Scientist: The target is thiol reductase thioredoxin from unclassified Halobacteriales, possibly a single domain of it: MTVQLMDFYADWCGPCKTQDPILEEIEEDWDERFELVQIDVDEEQNIANEYQVRSLPTLIVENDDGIVERFVGVTQREDIETALEDAGA

The starting minibinder is: SPFSATIRRIRRLLERVFSEKEGRRAVYRAIQANLPMKDGHIVRVIINKARRGKEARILRLLRSPRARELFYWLLSVLEEVDRAMEAANQ

Computed backbone of the complex, before any changes:
């Protein structure tokens, strides 16, 4: 099982700073059950385009079968955890 | 751990290379140009954990043979970019 939570962010994105501690808590509590992949859209515009990311923050939960869920805007822990469970984490 | 010295080397290289925007850009461009998407994500995880001092998490990831290959690939990229940055400053 390979589950990734992708966090599309930029340094200029204020709400991304609100999202960060939520993600860190989940990562610590879920230890080894998924990988947090943080993608700087200023440095990696091609990846943001590939995933059709139009606004920040955007979270994408992905497993070996593809995208399981997409969240636009600051997303609460419970919604992220449900998506991680649905992805097989 | 046989990887601990290399993890610390990568962290030190990241500190130097990412201190300049051109160095940071060169690393991400190398990832995009040379790796499939899934492998690139593994490398991004290693970068983020190393910069945050999360050695134990890197060690767990390195249980995977593919992650170990990418770990050493990342080291080689960082050393190359670091050398190029040093040459430009001379």
């Amino acid at each position: 099982m390979t589950v990734q939570l992708m966090d599309f962010y930029a340094d200029w994105c204020g709400p991304c700073k609100t999202q960060d501690p939520i993600l860190e808590e989940i990562e610590e509590d879920w230890d080894e059950r998924f990988e947090l992949v943080q993608i700087d859209v200023d440095e990696e515009q091609n990846i943001a385009n590939e995933y059709q990311v139009r606004s920040l923050p955007t979270l994408i939960v992905e497993n070996d079968d593809g995208i399981v869920e997409r969240f636009v805007g600051v997303t609460q822990r419970e919604d992220i955890e449900t998506a991680l469970e649905d992805a097989g984490a | 751990s046989p990887f601990s010295a290399t993890i610390r080397r990568i962290r030190r290289l990241l500190e130097r290379v990412f201190s300049e925007k051109e160095g940071r850009r060169a690393v991400y461009r190398a990832i995009q140009a040379n790796l499939p998407m899934k492998d690139g994500h593994i490398v991004r995880v290693i970068i983020n954990k190393a910069r945050r001092g999360k050695e134990a998490r890197i060690l767990r990831l390195l249980r995977s043979p593919r992650a170990r290959e990418l770990f050493y690939w990342l080291l080689s990229v960082l050393e190359e970019v670091d050398r190029a940055m040093e040459a430009a400053n001379q």

Colleague: All the structures and binding effects we discuss are computed predictions, and none is a measurement.

Scientist: The first candidate is N48R, in the binder's third helix, where the asparagine only grazes the target's Q38. How does it fare?

Colleague: It is inferior by the score, so the starting design remains the template. The complex cannot be modelled with confidence, leaving the arginine's contacts unknown. A long, charged side chain may be awkward to fit against this strand of the target.

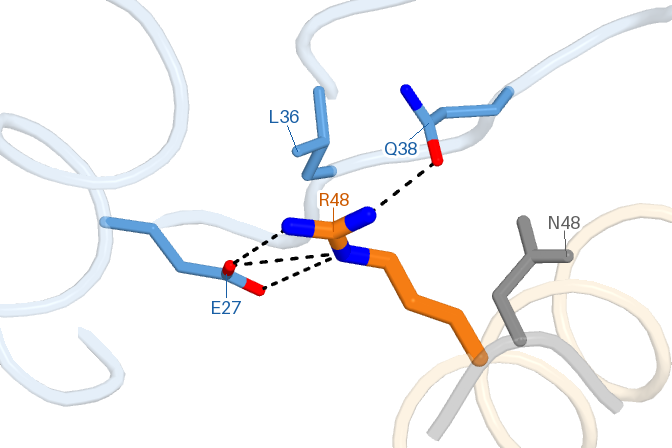
N48R near the target's E27, L36 and Q38, with the old side chain in gray, the new one in orange and target residues in blue. Dashes in these pictures mark polar contacts in a single prediction; the text follows the consensus of the predictions, so the two can differ.

Scientist: What about H41Y, in the same helix? The histidine rests against the target's Q4, M6 and V37.

Colleague: The edit is predicted to be damaging, and no reliable binding arrangement emerges. Tyrosine is also aromatic, but its extra length may be too much for the space histidine occupies.

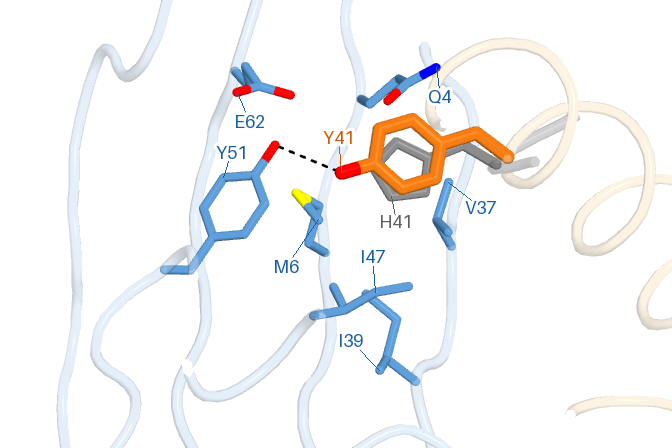
H41Y with the target's Q4, M6, V37 and nearby residues.

Scientist: In the binder's fourth helix, R57 forms salt bridges with the target's E28 and D31. What does R57E do?

Colleague: That candidate is far inferior by the score, and its placement on the target is uncertain. Reversing the charge probably turns attraction to those acidic residues into repulsion.

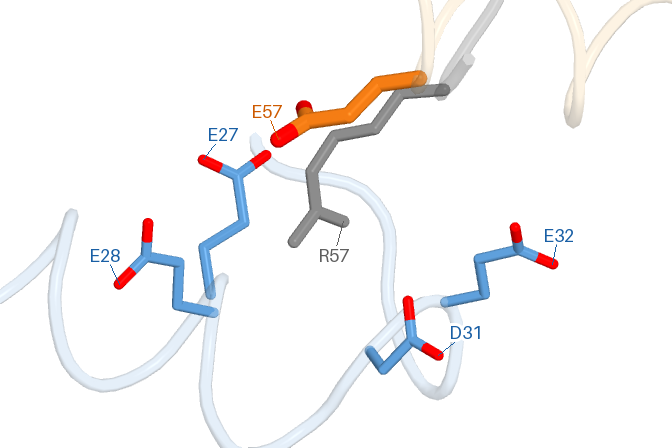
R57E with the target's E27, E28, D31 and E32.

Scientist: Back at the binder's H41, which lies on the target's Q4, M6 and V37, what happens with H41Q?

Colleague: The prediction is that it is severely damaging, with no dependable model of the complex. Glutamine offers polar groups but lacks the flat ring. Taken with the tyrosine result, this suggests that histidine's compact shape matters.

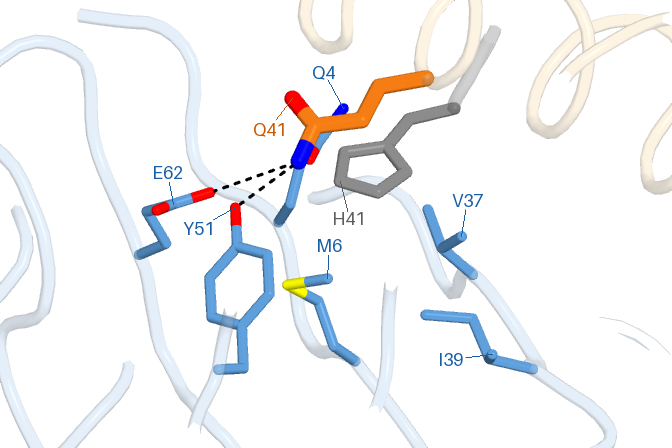
H41Q with the target's Q4, M6, V37 and surrounding residues.

Scientist: Y28K changes the binder's second helix, where the tyrosine leans on the target's loop residues E43 and E44. What is the result?

Colleague: It is inferior to the template by the score, and the docking is unresolved. Lysine might seem a natural partner for glutamates, but the broad ring may supply a contact surface that a thin, flexible chain cannot replace.

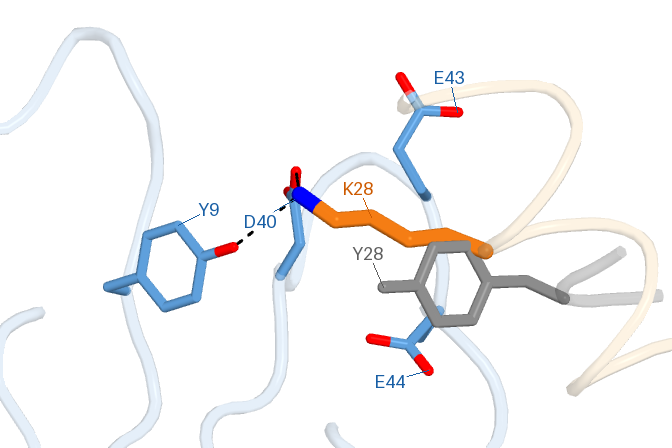
Y28K with the target's Y9, D40, E43 and E44.

Scientist: And R25N, in that same helix? The arginine makes only glancing contact with the target's E43.

Colleague: This is predicted to be damaging, and the binder finds no well-defined position. So light a contact does not explain much. Perhaps the positive charge helps at a distance, since the target is strongly acidic.

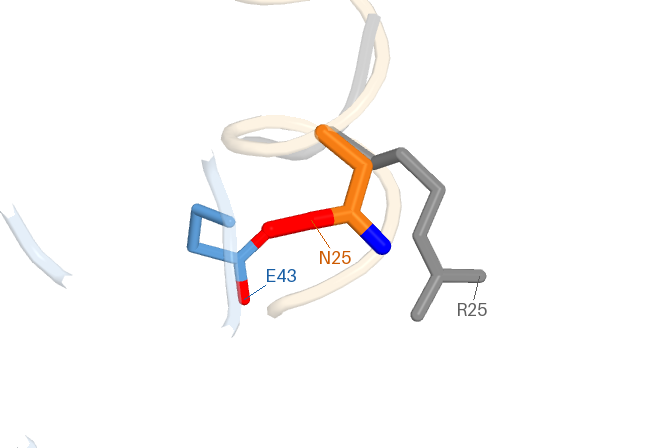
R25N beside the target's E43.

Scientist: How does R57S compare? It replaces the binder arginine that pairs with the target's E28 and D31.

Colleague: By the score it is inferior, though less drastically than R57E, and the bound structure is again doubtful. Serine brings no negative charge, so losing the arginine seems costly in itself, with repulsion probably adding to the cost for glutamate.

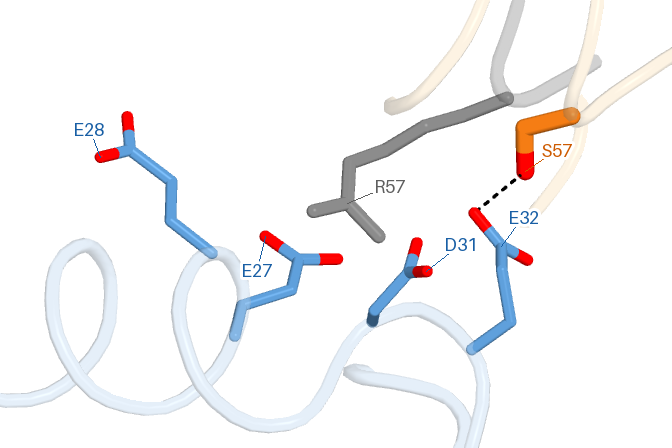
R57S with the target's E27, E28, D31 and E32.

Scientist: M37, in the binder's third helix, sits against the target's I47, E50 and Y51. What comes of M37R?

Colleague: The candidate is inferior by the score. The arginine does form a salt bridge with the target's E50, and it hydrogen-bonds to Y51 while lying against it. But the contact with I47 disappears, and the binder's R44 no longer nestles against the target's E44. The new polar bonds apparently fail to repay the lost packing.

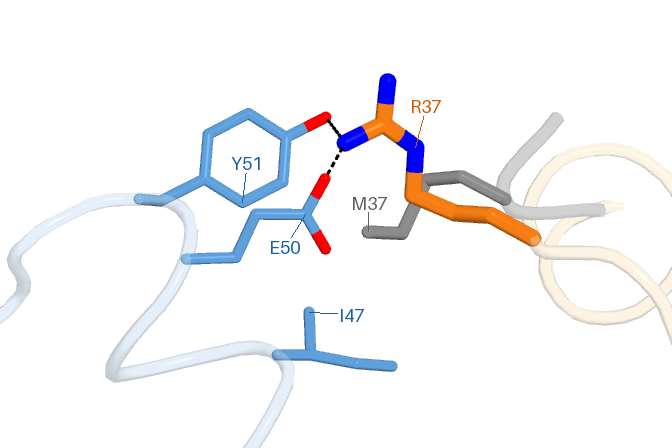
M37R with the target's I47, E50 and Y51.

Scientist: Take R60Y, in the fourth helix. The binder's arginine makes salt bridges to the target's loop residues D31 and E32 and also presses against E32.

Colleague: That edit is predicted to be very damaging, and there is no trustworthy structure to inspect. Tyrosine keeps bulk and can hydrogen-bond, but this acidic loop likely calls for a positive charge.

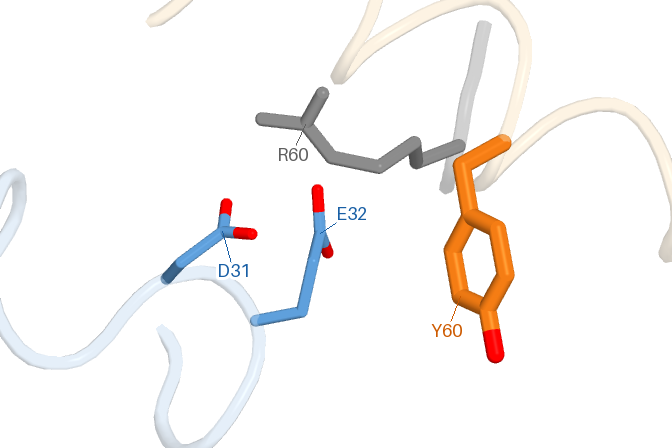
R60Y with the target's D31 and E32.

Scientist: The binder's K54, in the loop between its third and fourth helices, pairs with the target's E24 and E28. Where does K54D land?

Colleague: It comes out inferior by the score, with the complex poorly determined. Aspartate cannot make those salt bridges and would presumably bring like charges together along the target's acidic helix.

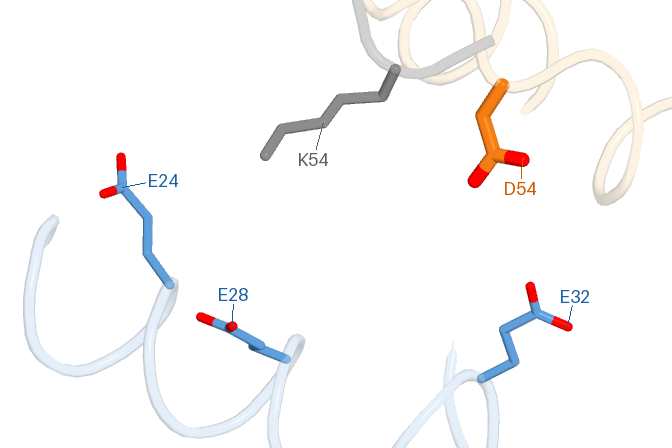
K54D with the target's E24, E28 and E32.

Scientist: What about K49S, in the binder's third helix? The lysine has a salt bridge to the target's E27.

Colleague: The score marks it as far inferior, and the modelling settles on no credible arrangement. Serine has neither lysine's reach nor its charge, so I infer that this ion pair is an important anchor.

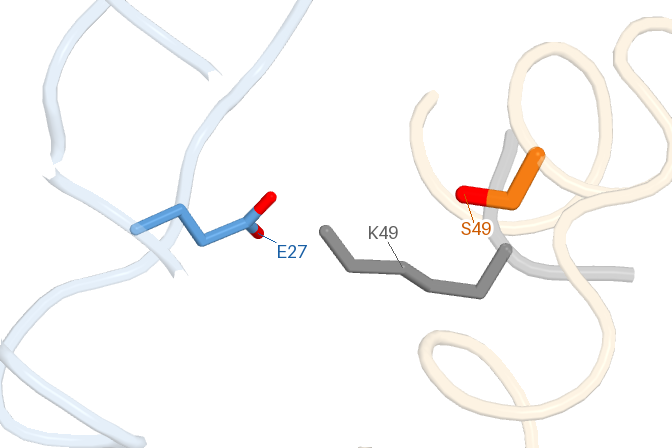
K49S beside the target's E27.

Scientist: R44N is in that helix too. The binder's arginine lies along the target's V37 and E44 and forms a salt bridge with E44. What is predicted?

Colleague: It is predicted to be damaging, and the new contacts cannot be read with confidence. Arginine offers both a long hydrocarbon stem for packing and a charged tip, and the short, neutral asparagine probably replaces neither.

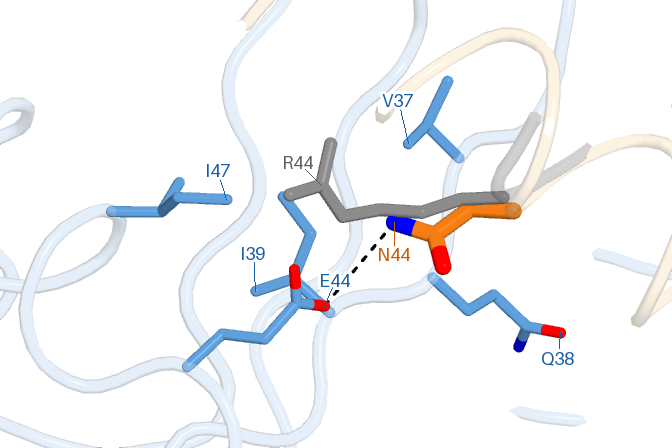
R44N with the target's V37, E44 and neighboring residues.

Scientist: How does N48Q do? The binder's asparagine there just brushes the target's Q38.

Colleague: This candidate is superior by the score and becomes the template. The glutamine settles against the target's Q38 and hydrogen-bonds to its backbone, although the binder's Q32 loses its hydrogen bond to the backbone of the target's E43. One extra methylene seems to let the amide reach the strand, without the bulk and charge of arginine.

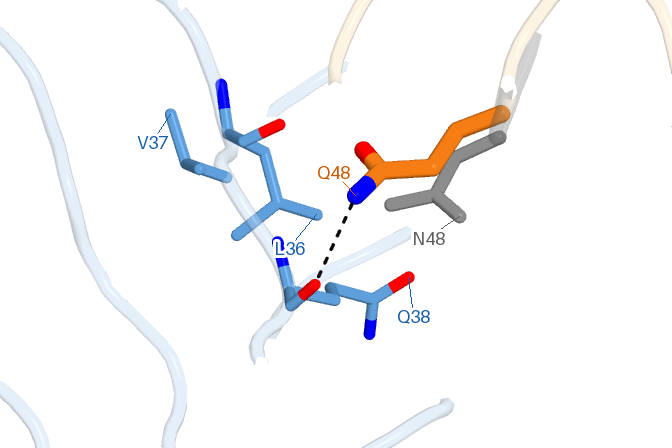
N48Q with the target's L36, V37 and Q38.

Scientist: On this template, the binder's H41 touches the target's Q4 and V37. What does H41Q do in this setting?

Colleague: It is inferior by the score, though by less than before. This time the model shows the glutamine hydrogen-bonding to the target's Q4, while the packing against Q4 and V37 is gone. That fits the idea that the ring's snug contact is worth more than an added polar bond.

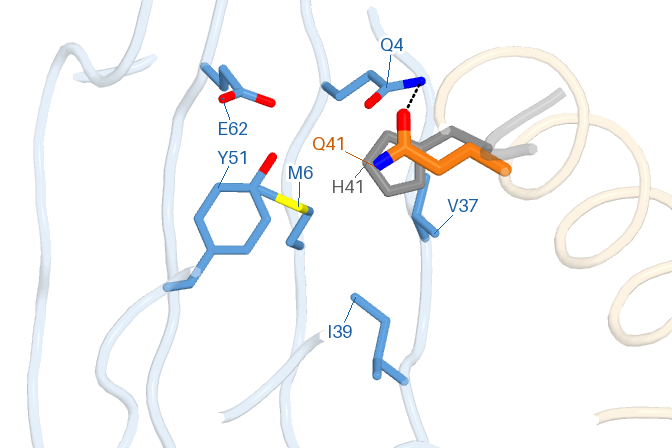
H41Q with the target's Q4, M6, V37 and adjacent residues.

Scientist: Now consider Q48F. The binder's glutamine rests on the target's Q38 and hydrogen-bonds to its backbone.

Colleague: It is predicted to be highly damaging, and the binding geometry becomes uncertain. Phenylalanine cannot make that hydrogen bond, and its rigid ring may crowd the strand. With arginine also unfavorable, the site seems to prefer a medium-sized, neutral, polar residue.

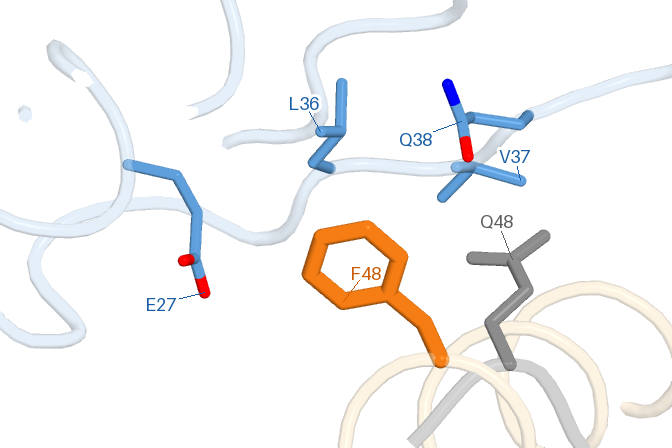
Q48F with the target's E27, L36, V37 and Q38.

Scientist: In the template's second helix, R24 lies against the target's E43 and forms a salt bridge with it. What is the effect of R24K?

Colleague: The edit is predicted to be advantageous, so the template now carries it along with N48Q. The lysine still touches the target's E43, but its salt bridges go to D11 and D40. Elsewhere, the binder's Q32 regains its hydrogen bond to the E43 backbone, and its H41 loses contact with the target's Q4. Lysine's smaller charged tip may fit better between the aspartates.

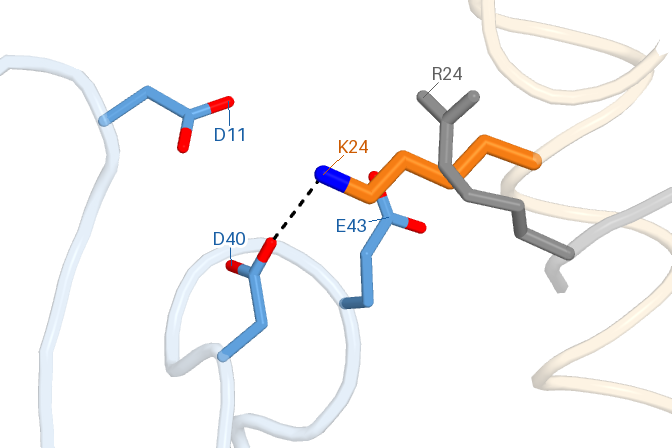
R24K with the target's D11, D40 and E43.

Scientist: What about R60L? In the current template, the binder's arginine leans on the target's E32 and makes a salt bridge to it.

Colleague: By the score, that candidate is far inferior, and it yields no convincing complex. Like tyrosine, leucine provides bulk without charge, which again suggests that the charge is what counts beside these acidic residues.

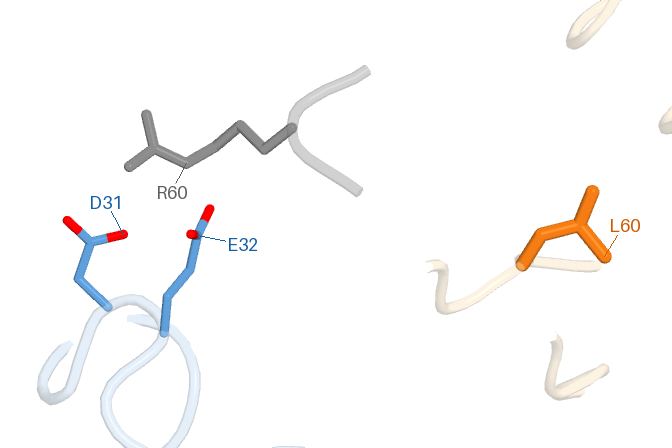
R60L laid onto the earlier design's pose, with the target's D31 and E32.

Scientist: V45, in the binder's third helix, sits against the target's strand residues E35 and V37. How does V45N turn out?

Colleague: It is far superior by the score and becomes the template. The asparagine itself only skims the target's E27, L36 and Q38. Around it, the binder's Q48 gains contact with the target's Y9, its R51 gains a salt bridge to D11, and its R52 comes to rest against D20. The binder's R60 loses its packing and salt bridge with the target's E32. Asparagine's own contacts do not explain the gain; replacing valine may let the binder settle into a better position overall.

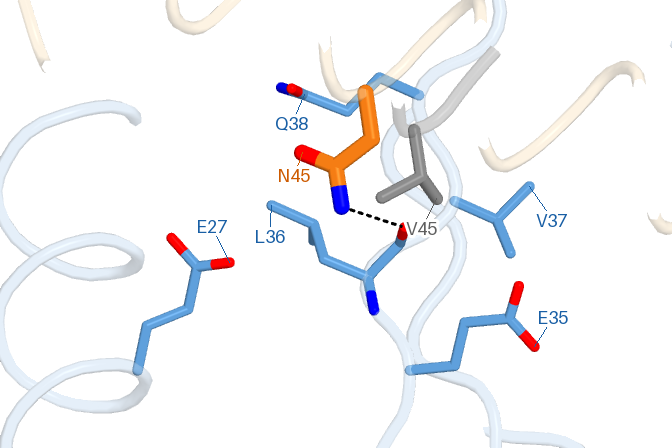
V45N with the target's E27, E35, L36, V37 and Q38.

Scientist: Which design is best overall, then?

Colleague: The one carrying N48Q, R24K and V45N. It is far superior to the start by the score, and its interface is predicted with confidence. Its sequence is: SPFSATIRRIRRLLERVFSEKEGKRAVYRAIQANLPMKDGHIVRNIIQKARRGKEARILRLLRSPRARELFYWLLSVLEEVDRAMEAANQ

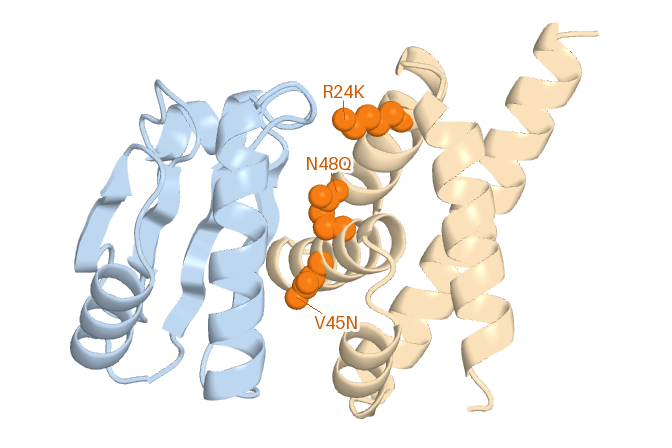
The whole final complex, with the target in pale blue, the binder in pale orange and the side chains that differ from the start as orange spheres.

Scientist: What does this target want from a binder?

Colleague: Above all, the predictions favor positive side chains spread across its acidic surface. In the final model, the binder's K49, R52, K54, R57 and R60 form salt bridges along the target's helix, to E27, D20, E24 and, for both R57 and R60, E28. The binder's R63 pairs with the target's E32. Toward the other side, the binder's K24 bridges the target's D11 and D40, while R51 pairs with D11, R25 with E43 and R44 with E44. Some of these, including R51, R52 and R63, are not tested by any edit.

Among the charges, the predictions favor shape and well-placed polar groups. On the binder, that means tyrosine at 28 against the target's D40, E43 and E44, methionine at 37 against I47, and histidine at 41 against V37. The binder's Q32 hydrogen-bonds to the target's E44 and the backbone of E43. Glutamine suits binder position 48, where it ends up hydrogen-bonded to the target's Y9 and lying against Y9 and Q38. Asparagine is preferred to valine at 45, and lysine to arginine at 24.

The predictions argue against neutralizing or reversing the binder's charges at 25, 44, 49, 54, 57 and 60, and against bulky residues at 48. They also discourage trading the packing at 28, 37 or 41 for a charge or a hydrogen bond, even on a target this acidic.